# Design review: a minibinder for a plasmid pRiA4b Orf3-like protein

The target was a bacterial plasmid pRiA4b Orf3-like domain-containing protein.

Target sequence: MPTYYELEVSLYDLQPRIWRRFLIRDTATFAALHEAIQLAFGWESCHLWEFRRPTRGGGPIAGLPNPGFGEETPDAARVKLSAFFGEAERCDYIYDFGDDWRHDVKRVAVHTESKAFQRQLLAGERAAPPEDCGGWPGYERVVEFVETGEDPFGDGDLESWLGDWRPDAFDLAAVKAAFDR

Starting binder sequence: MKKKKEKFRKILLNEAKKKLPKLTYILEELEKIIDKGKGSEIYKIYFEIYKKKYKRYKKLIKKLQ

Folding the sequences together gives this model.
Amino acid sequence: MPTYYELEVSLYDLQPRIWRRFLIRDTATFAALHEAIQLAFGWESCHLWEFRRPTRGGGPIAGLPNPGFGEETPDAARVKLSAFFGEAERCDYIYDFGDDWRHDVKRVAVHTESKAFQRQLLAGERAAPPEDCGGWPGYERVVEFVETGEDPFGDGDLESWLGDWRPDAFDLAAVKAAFDR
Amino acid sequence: MKKKKEKFRKILLNEAKKKLPKLTYILEELEKIIDKGKGSEIYKIYFEIYKKKYKRYKKLIKKLQ
Repeated sequence: MPTYYELEVSLYDLQPRIWRRFLIRDTATFAALHEAIQLAFGWESCHLWEFRRPTRGGGPIAGLPNPGFGEETPDAARVKLSAFFGEAERCDYIYDFGDDWRHDVKRVAVHTESKAFQRQLLAGERAAPPEDCGGWPGYERVVEFVETGEDPFGDGDLESWLGDWRPDAFDLAAVKAAFDR
Repeated sequence: MKKKKEKFRKILLNEAKKKLPKLTYILEELEKIIDKGKGSEIYKIYFEIYKKKYKRYKKLIKKLQ
């Protein structure tokens, strides 16, 4: 009987909360978890990333193979979720070492199911910050622009760059279409 | 409205200035990987991405000063 982790992934320190909840196979790798998070948040997987233990000094769990970035980070393609989430309930996920999007990744339940699947999106709230918006200050600028029509910094075509993006939008059905497999 | 714009300008300027040393470190480490000639092509792609991000923050700082 396959085992599935129910994970809730939320961005740290943003209010209202931006979060996703999904099922993923316990034998999936951390590389597969990265892909799931990227799909759930609508990001393009175009930046450096890693999973880390949340305790001070706990260190990396898994990430990109990287012989030159100080601490040795286990290759996420070779580390199964069960190797960590079998005993622990939380880790951090950092996407974009420049903009520093930090996420709380929390195992909220464990399921055993007879039907086979790799991952399923269950729920979420709010749009993820637009890719490359500039971290939390850039996010606040974008939200202010959408809510007021004002771009006080005159960074050109913010309206054109954002398109139809809105901070409160989350279309579960549309995201599930790309996410579920 | 004018006070709110100035507050956002100062915050964004401050945060952009903090990002440059981080991006410099990232670019230097990526360059070491690439120079050793043993990294995958993916690290060259990341280098160009973060180089573009670095240039964007430099431009932003110049604009907001």

All structures and binding effects described here were computed, not measured.

## 1. Position 11

The first candidate put valine in place of Ile11, in the binder's first helix. The starting design, which served as the initial template, could not be placed reliably on the target, so the isoleucine had no assignable contacts.

In a word, the predicted effect was neutral. The candidate's placement was just as uncertain, suggesting that a slightly smaller branched side chain offered nothing new to anchor it. The edit was dropped.

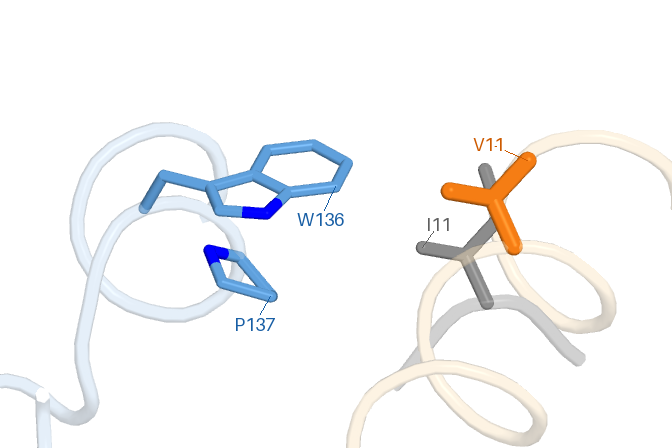
Valine (orange) in place of binder Ile11 (gray), with the target's Trp136 and Pro137 in blue. Throughout, dashed lines are the polar contacts of just the one model drawn; the text counts only contacts that most of the models share.

## 2. Position 64

Next came methionine in place of Leu64, near the end of the binder's second helix. The leucine's partners were likewise unknown.

The variant was predicted to keep roughly the template's affinity. The methionine lay against the target's Phe153, a reasonable partner for a flexible nonpolar chain, but that contact was apparently too little to matter. Leucine stayed.

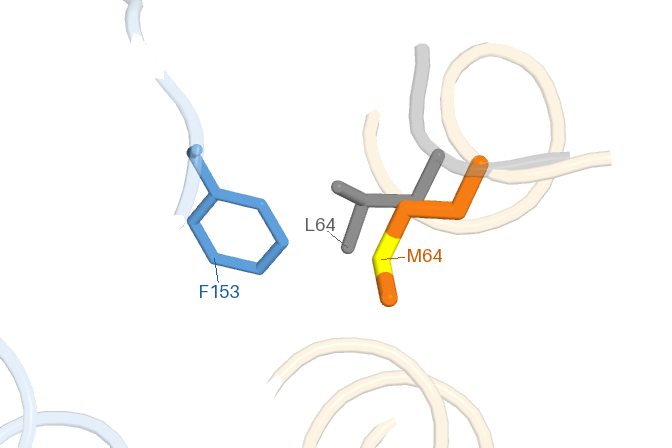
Methionine in place of binder Leu64, with the target's Phe153.

## 3. Position 53

This candidate carried arginine in place of Lys53, in the binder's second helix, still with no dependable picture of what the lysine touched.

With this edit made, binding was expected to be poorer. The candidate also lacked a settled position, so contacts could not explain the loss. Since both residues are positive, arginine's size or shape may have been responsible. Lysine was retained.

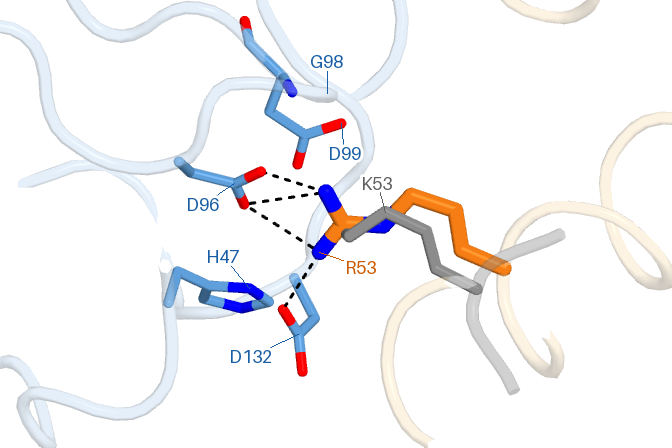
Arginine in place of binder Lys53, with the target's His47, Asp96, Gly98, Asp99 and Asp132.

## 4. Position 49

Asparagine in place of Ile49 made a nonpolar site on the binder's second helix polar. No contacts could be assigned to the isoleucine.

The prediction flagged this edit as probably far tighter than the template. The binder now had a defined position, with its Asn49 hydrogen-bonded to the backbone of the target's Cys46. An amide can pair with exposed backbone as a hydrocarbon cannot, and this directional bond plausibly helped locate the helix. The candidate became the template.

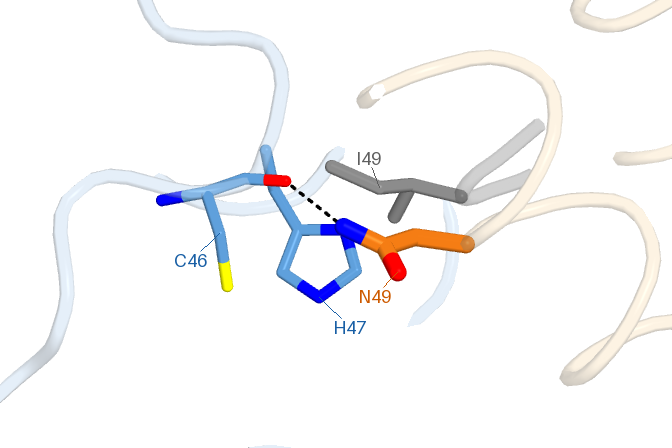
Asparagine in place of binder Ile49, with the target's Cys46 and His47.

## 5. Position 46

Phenylalanine in place of Tyr46 removed a hydroxyl from the binder's second helix. The tyrosine had rested against the target's Cys46, His47, Leu48 and Leu64.

The one-word summary of the prediction was "better". The ring kept the same neighbors, so the site probably suited an aromatic group without a hydroxyl, which is costly to withdraw from water. Elsewhere, binder Lys22 gained a hydrogen bond to the backbone of target Phe97, while binder Phe8 lost touch with target Arg141. The edit was carried forward.

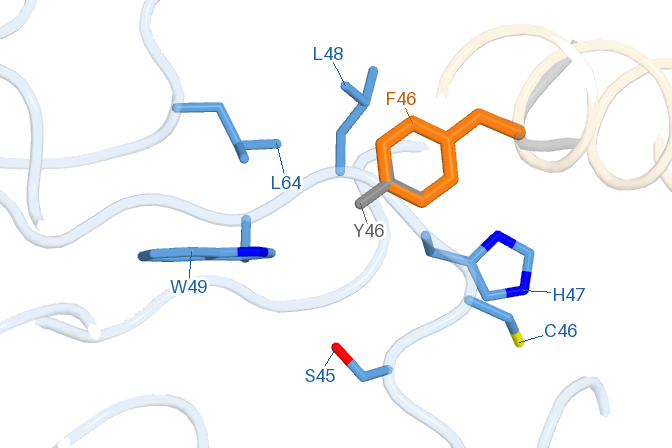
Phenylalanine in place of binder Tyr46, with target residues including Cys46, His47, Leu48 and Leu64.

## 6. Position 7

The next edit was arginine in place of Lys7, a residue of the binder's first helix with no lasting target contact.

This variant was expected to match the template's affinity. Arginine found no steady partner either, which probably explained the tie. Hydrogen bonds appeared from binder Tyr43 to target Asn66 and from binder Arg56 to the backbone of target Asp132, without evident benefit. The template stood.

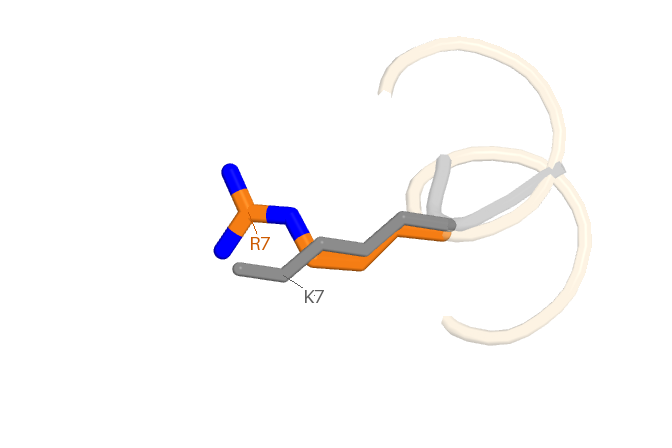
Arginine in place of binder Lys7, with no target residue near enough to be drawn.

## 7. Position 60

Phenylalanine was tried in place of Leu60, late in the binder's second helix. The leucine had not consistently reached the target.

With the ring installed, modelled binding was poorer. It only grazed the target's Arg141, so it may have added bulk without finding a useful fit or offering a polar group to that charged neighbor. The edit was discarded.

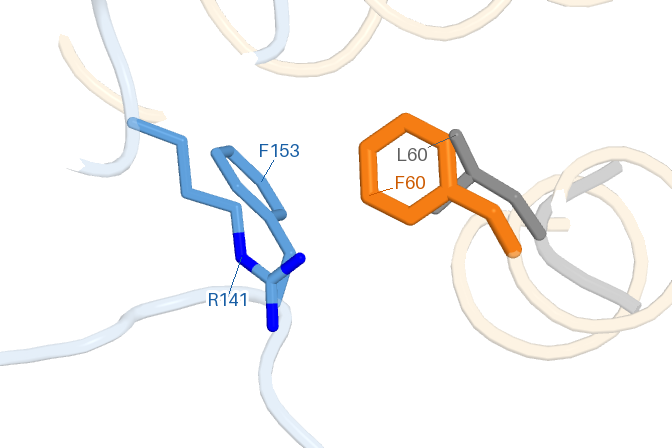
Phenylalanine in place of binder Leu60, with the target's Arg141 and Phe153.

## 8. Positions 29 and 43

This candidate combined tyrosine in place of Glu29, in the binder's first helix, with phenylalanine in place of Tyr43, in its second. The glutamate had leaned on the target loop at Gly68 and Phe69, and the original tyrosine had hydrogen-bonded to the backbone of target Pro65.

The pair was flagged in the prediction as probably far looser than the template. Binder Tyr29 met target Leu48 instead, and binder Phe43 touched target Leu64 but lacked the hydroxyl for the backbone bond. Binder Phe8 regained target Arg141. A weakened hold on the loop seemed the likely cause, although neither edit was tested alone. Both were dropped.

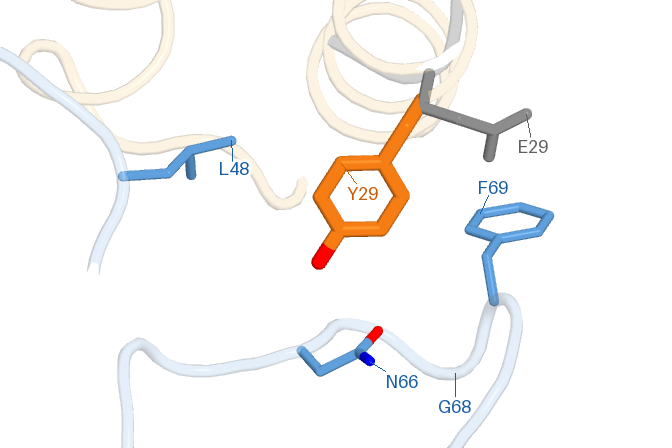
Tyrosine in place of binder Glu29, with the target's Leu48, Asn66, Gly68 and Phe69.

## 9. Positions 5 and 19

The binder's first helix received histidine in place of Lys5 and tyrosine in place of Lys19. Binder Lys5 had formed a salt bridge with target Glu150, while Lys19 had lain against target Gly98 and hydrogen-bonded to its backbone.

Summed up briefly, the predicted result was far worse. The candidate could no longer be positioned with confidence, leaving no new contacts to read. Losing the lysines' polar interactions may have unseated the helix, but the edits' effects could not be separated. Neither was kept.

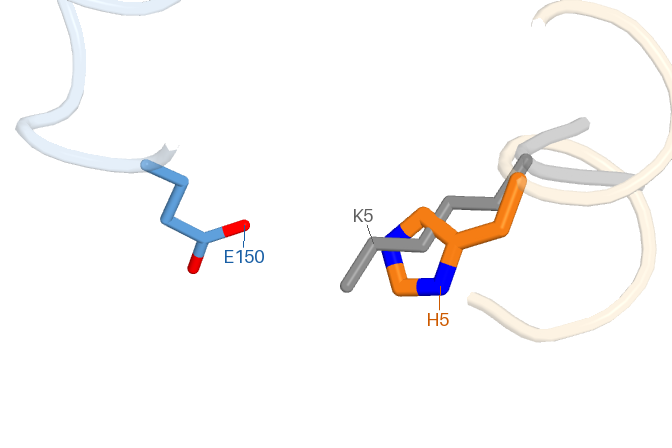
Histidine in place of binder Lys5, with the target's Glu150 and the candidate laid onto the template's pose.

## 10. Positions 8 and 60

Isoleucine in place of Phe8, in the binder's first helix, came with tyrosine in place of Leu60, in its second. The phenylalanine had touched the target's Pro137, Glu140 and Phe153, whereas the leucine had no regular partner.

This variant was predicted to gain affinity. Binder Ile8 settled among target Glu140, Arg141, Glu144 and Pro152, and binder Tyr60 hydrogen-bonded to target Arg141 while resting on Phe153. Binder Lys4 gained a salt bridge to target Glu144, and binder Arg9 shifted its packing from target Phe153 to Pro152, also bonding to the proline's backbone. Binder Leu12 and Glu15 lost contact with target Phe153 and Trp136, respectively.

Tyrosine's hydroxyl may have supplied what phenylalanine had lacked at position 60, and the smaller residue at position 8 may have let the first helix reseat. Neither edit could be credited alone, and both entered the template.

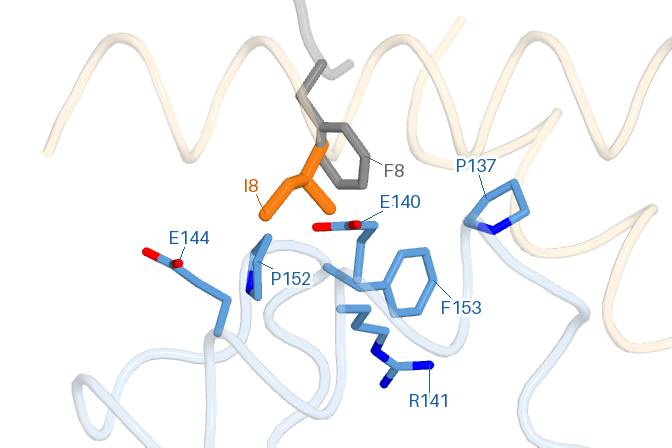
Isoleucine in place of binder Phe8, with the target's Pro137, Glu140, Arg141, Glu144, Pro152 and Phe153.

## 11. Position 5

Valine went in place of Lys5, in the binder's first helix. In the current template, that lysine lay alongside the target's Pro152.

With this edit made, binding was expected to be comparable. Valine touched target Glu150 and Pro152, while binder Arg9 lost a hydrogen bond to the backbone of target Phe153. A short nonpolar chain apparently served as well as lysine. That hinted at position 19 as the problem in candidate 9, although both the template and the replacement differed. Lysine stayed.

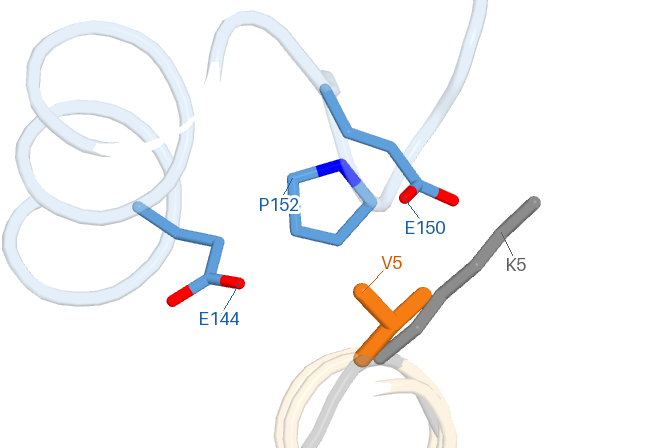
Valine in place of binder Lys5, with the target's Glu144, Glu150 and Pro152.

## 12. Position 38

Glutamine in place of Lys38 removed a charge from the loop between the binder's helices, where the lysine had made no persistent target contact.

It was flagged as probably indistinguishable from the template in predicted binding. Glutamine merely brushed target Pro67, and binder Ile11 lost contact with target Glu140. The site seemed too peripheral to contribute much, and the edit was set aside.

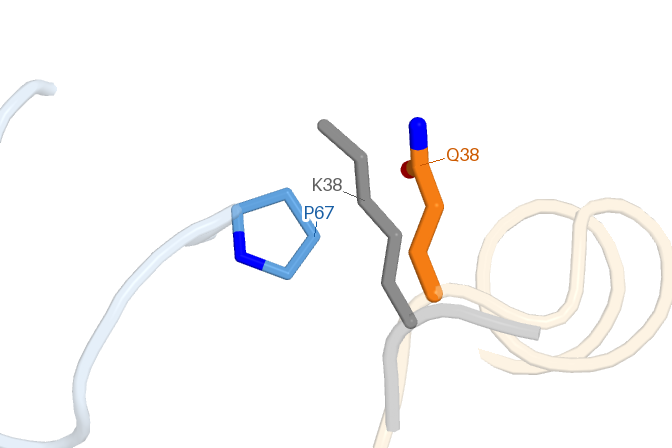
Glutamine in place of binder Lys38, with the target's Pro67.

## 13. Position 15

This candidate had leucine in place of Glu15, in the binder's first helix. The glutamate had sat against the target's Pro137.

The prediction took two words to sum up: far worse. Leucine still touched that proline. Binder Leu12 traded target Arg141 for Phe153, binder Ile11 lost target Glu140, and binder Lys59 came away from target Phe153. These shifts did not clearly explain so large a loss, though glutamate's charge or flexibility may have helped seat the helix. Glutamate was retained.

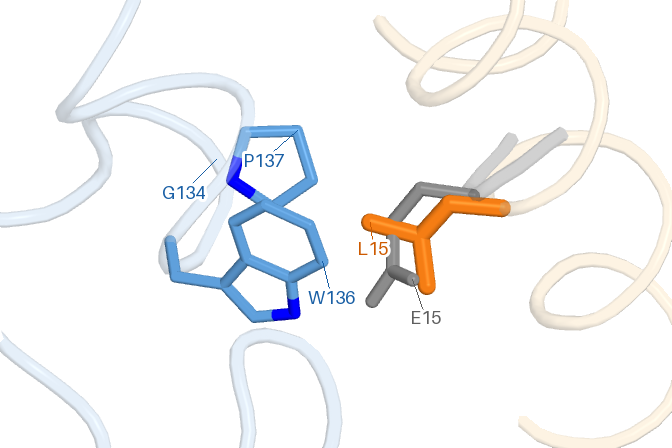
Leucine in place of binder Glu15, with the target's Gly134, Trp136 and Pro137.

## 14. Position 59

Glutamine was put in place of Lys59, in the binder's second helix. The lysine had contacted the target's Phe153 and formed a salt bridge with its Asp155.

The variant was predicted to hold about the same affinity. Glutamine kept neither interaction, while binder Ile26 gained contact with target Phe69 and binder Ile11 lost target Glu140. The salt bridge may have been worth little, as is common where water competes for the charges. The template was unchanged.

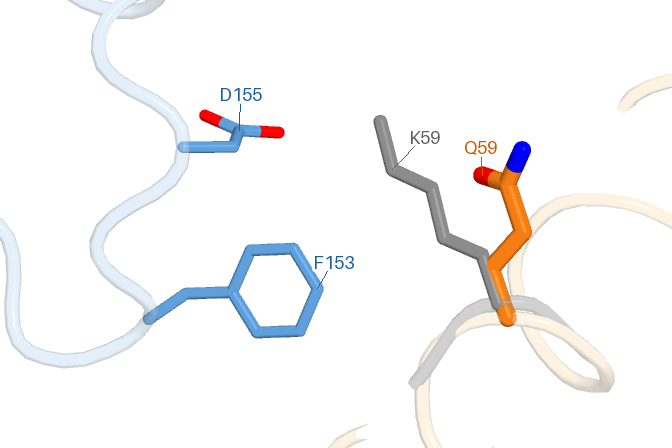
Glutamine in place of binder Lys59, with the target's Phe153 and Asp155.

## 15. Position 38

Aspartate in place of Lys38 reversed a charge in the binder's connecting loop, where the lysine had no stable target partner.

With the charge reversed, computed binding was comparable. Aspartate did not engage the target either. Together with the glutamine result, this suggested that charge mattered little here. The edit was not adopted.

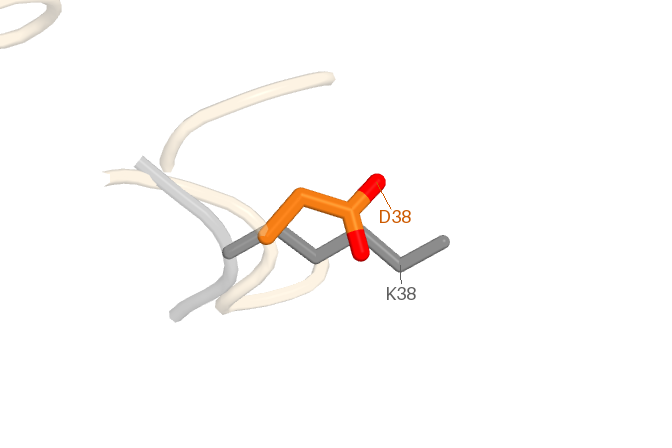
Aspartate in place of binder Lys38, with no target residue close enough to be shown.

## 16. Position 12

Tyrosine in place of Leu12 enlarged a side chain on the binder's first helix. The leucine had touched the target's Pro137 and Arg141.

In a word, predicted binding was better. Tyrosine spanned target Pro137, Gly138 and Phe153, probably because a flat ring fits well against proline, glycine and another aromatic group. Binder Tyr57 gained a hydrogen bond to the backbone of target Gly134, as did binder Tyr60 to the side chain of target Asp155. Binder Arg9 exchanged its backbone bond with target Phe153 for packing against that residue, while binder Ile11 and Lys59 lost target Glu140 and Phe153, respectively. The edit was kept.

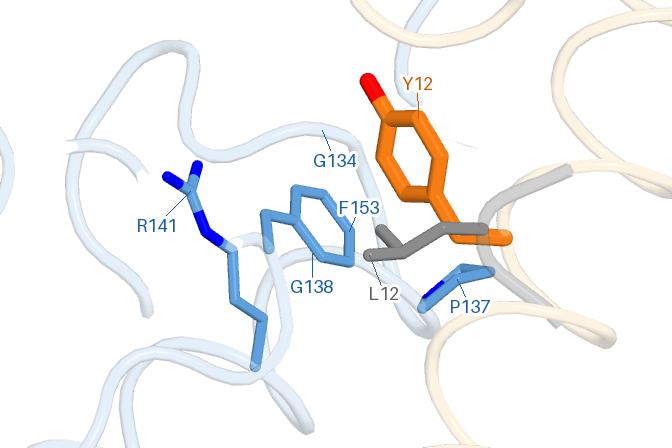
Tyrosine in place of binder Leu12, with the target's Gly134, Pro137, Gly138, Arg141 and Phe153.

## The resulting design

Candidate 16 was the best overall and was predicted to bind far better than the start. Its new residues were Ile8, Tyr12, Phe46, Asn49 and Tyr60.

Final binder sequence: MKKKKEKIRKIYLNEAKKKLPKLTYILEELEKIIDKGKGSEIYKIFFENYKKKYKRYKKYIKKLQ

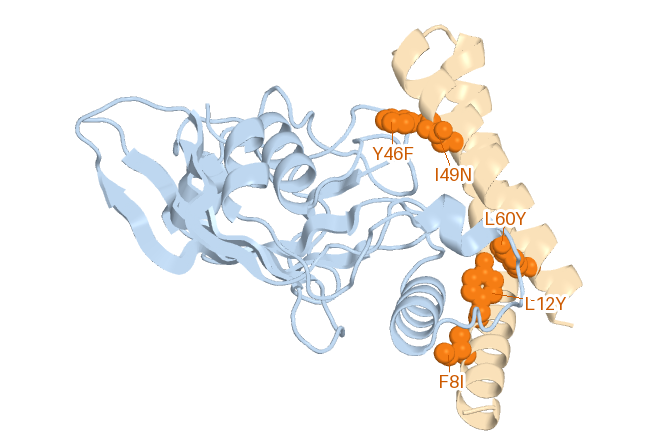
The final complex, with the target pale blue, the binder pale orange and the side chains that differ from the start as orange spheres.

## What the predictions favored

Around the target's Cys46 to Leu48, the predictions favored a backbone-bonding amide at binder position 49, the largest gain from a single edit, and a ring without a hydroxyl at position 46. Nearby, binder Lys53 formed salt bridges with target Asp96, Asp99 and Asp132, supported by hydrogen bonds to the target from binder Tyr50 and Tyr57, which were never varied.

Across the target's Pro137 to Glu144 and its Phe153 loop, they favored tyrosine at binder position 12. They also preferred a branched nonpolar residue at position 8 together with a hydrogen-bonding ring at 60, a benefit seen only as a pair.

The binder edits to avoid were leucine at 15, phenylalanine at 60 and arginine at 53, the last tested only before the binder had a defined position. Paired losses also argued for preserving binder Glu29 and Tyr43 against the target's Pro65 to Phe69 loop and, more tentatively, binder Lys19 at target Gly98. The single edits tried at binder positions 5, 7, 11, 38, 59 and 64 left predicted binding about the same.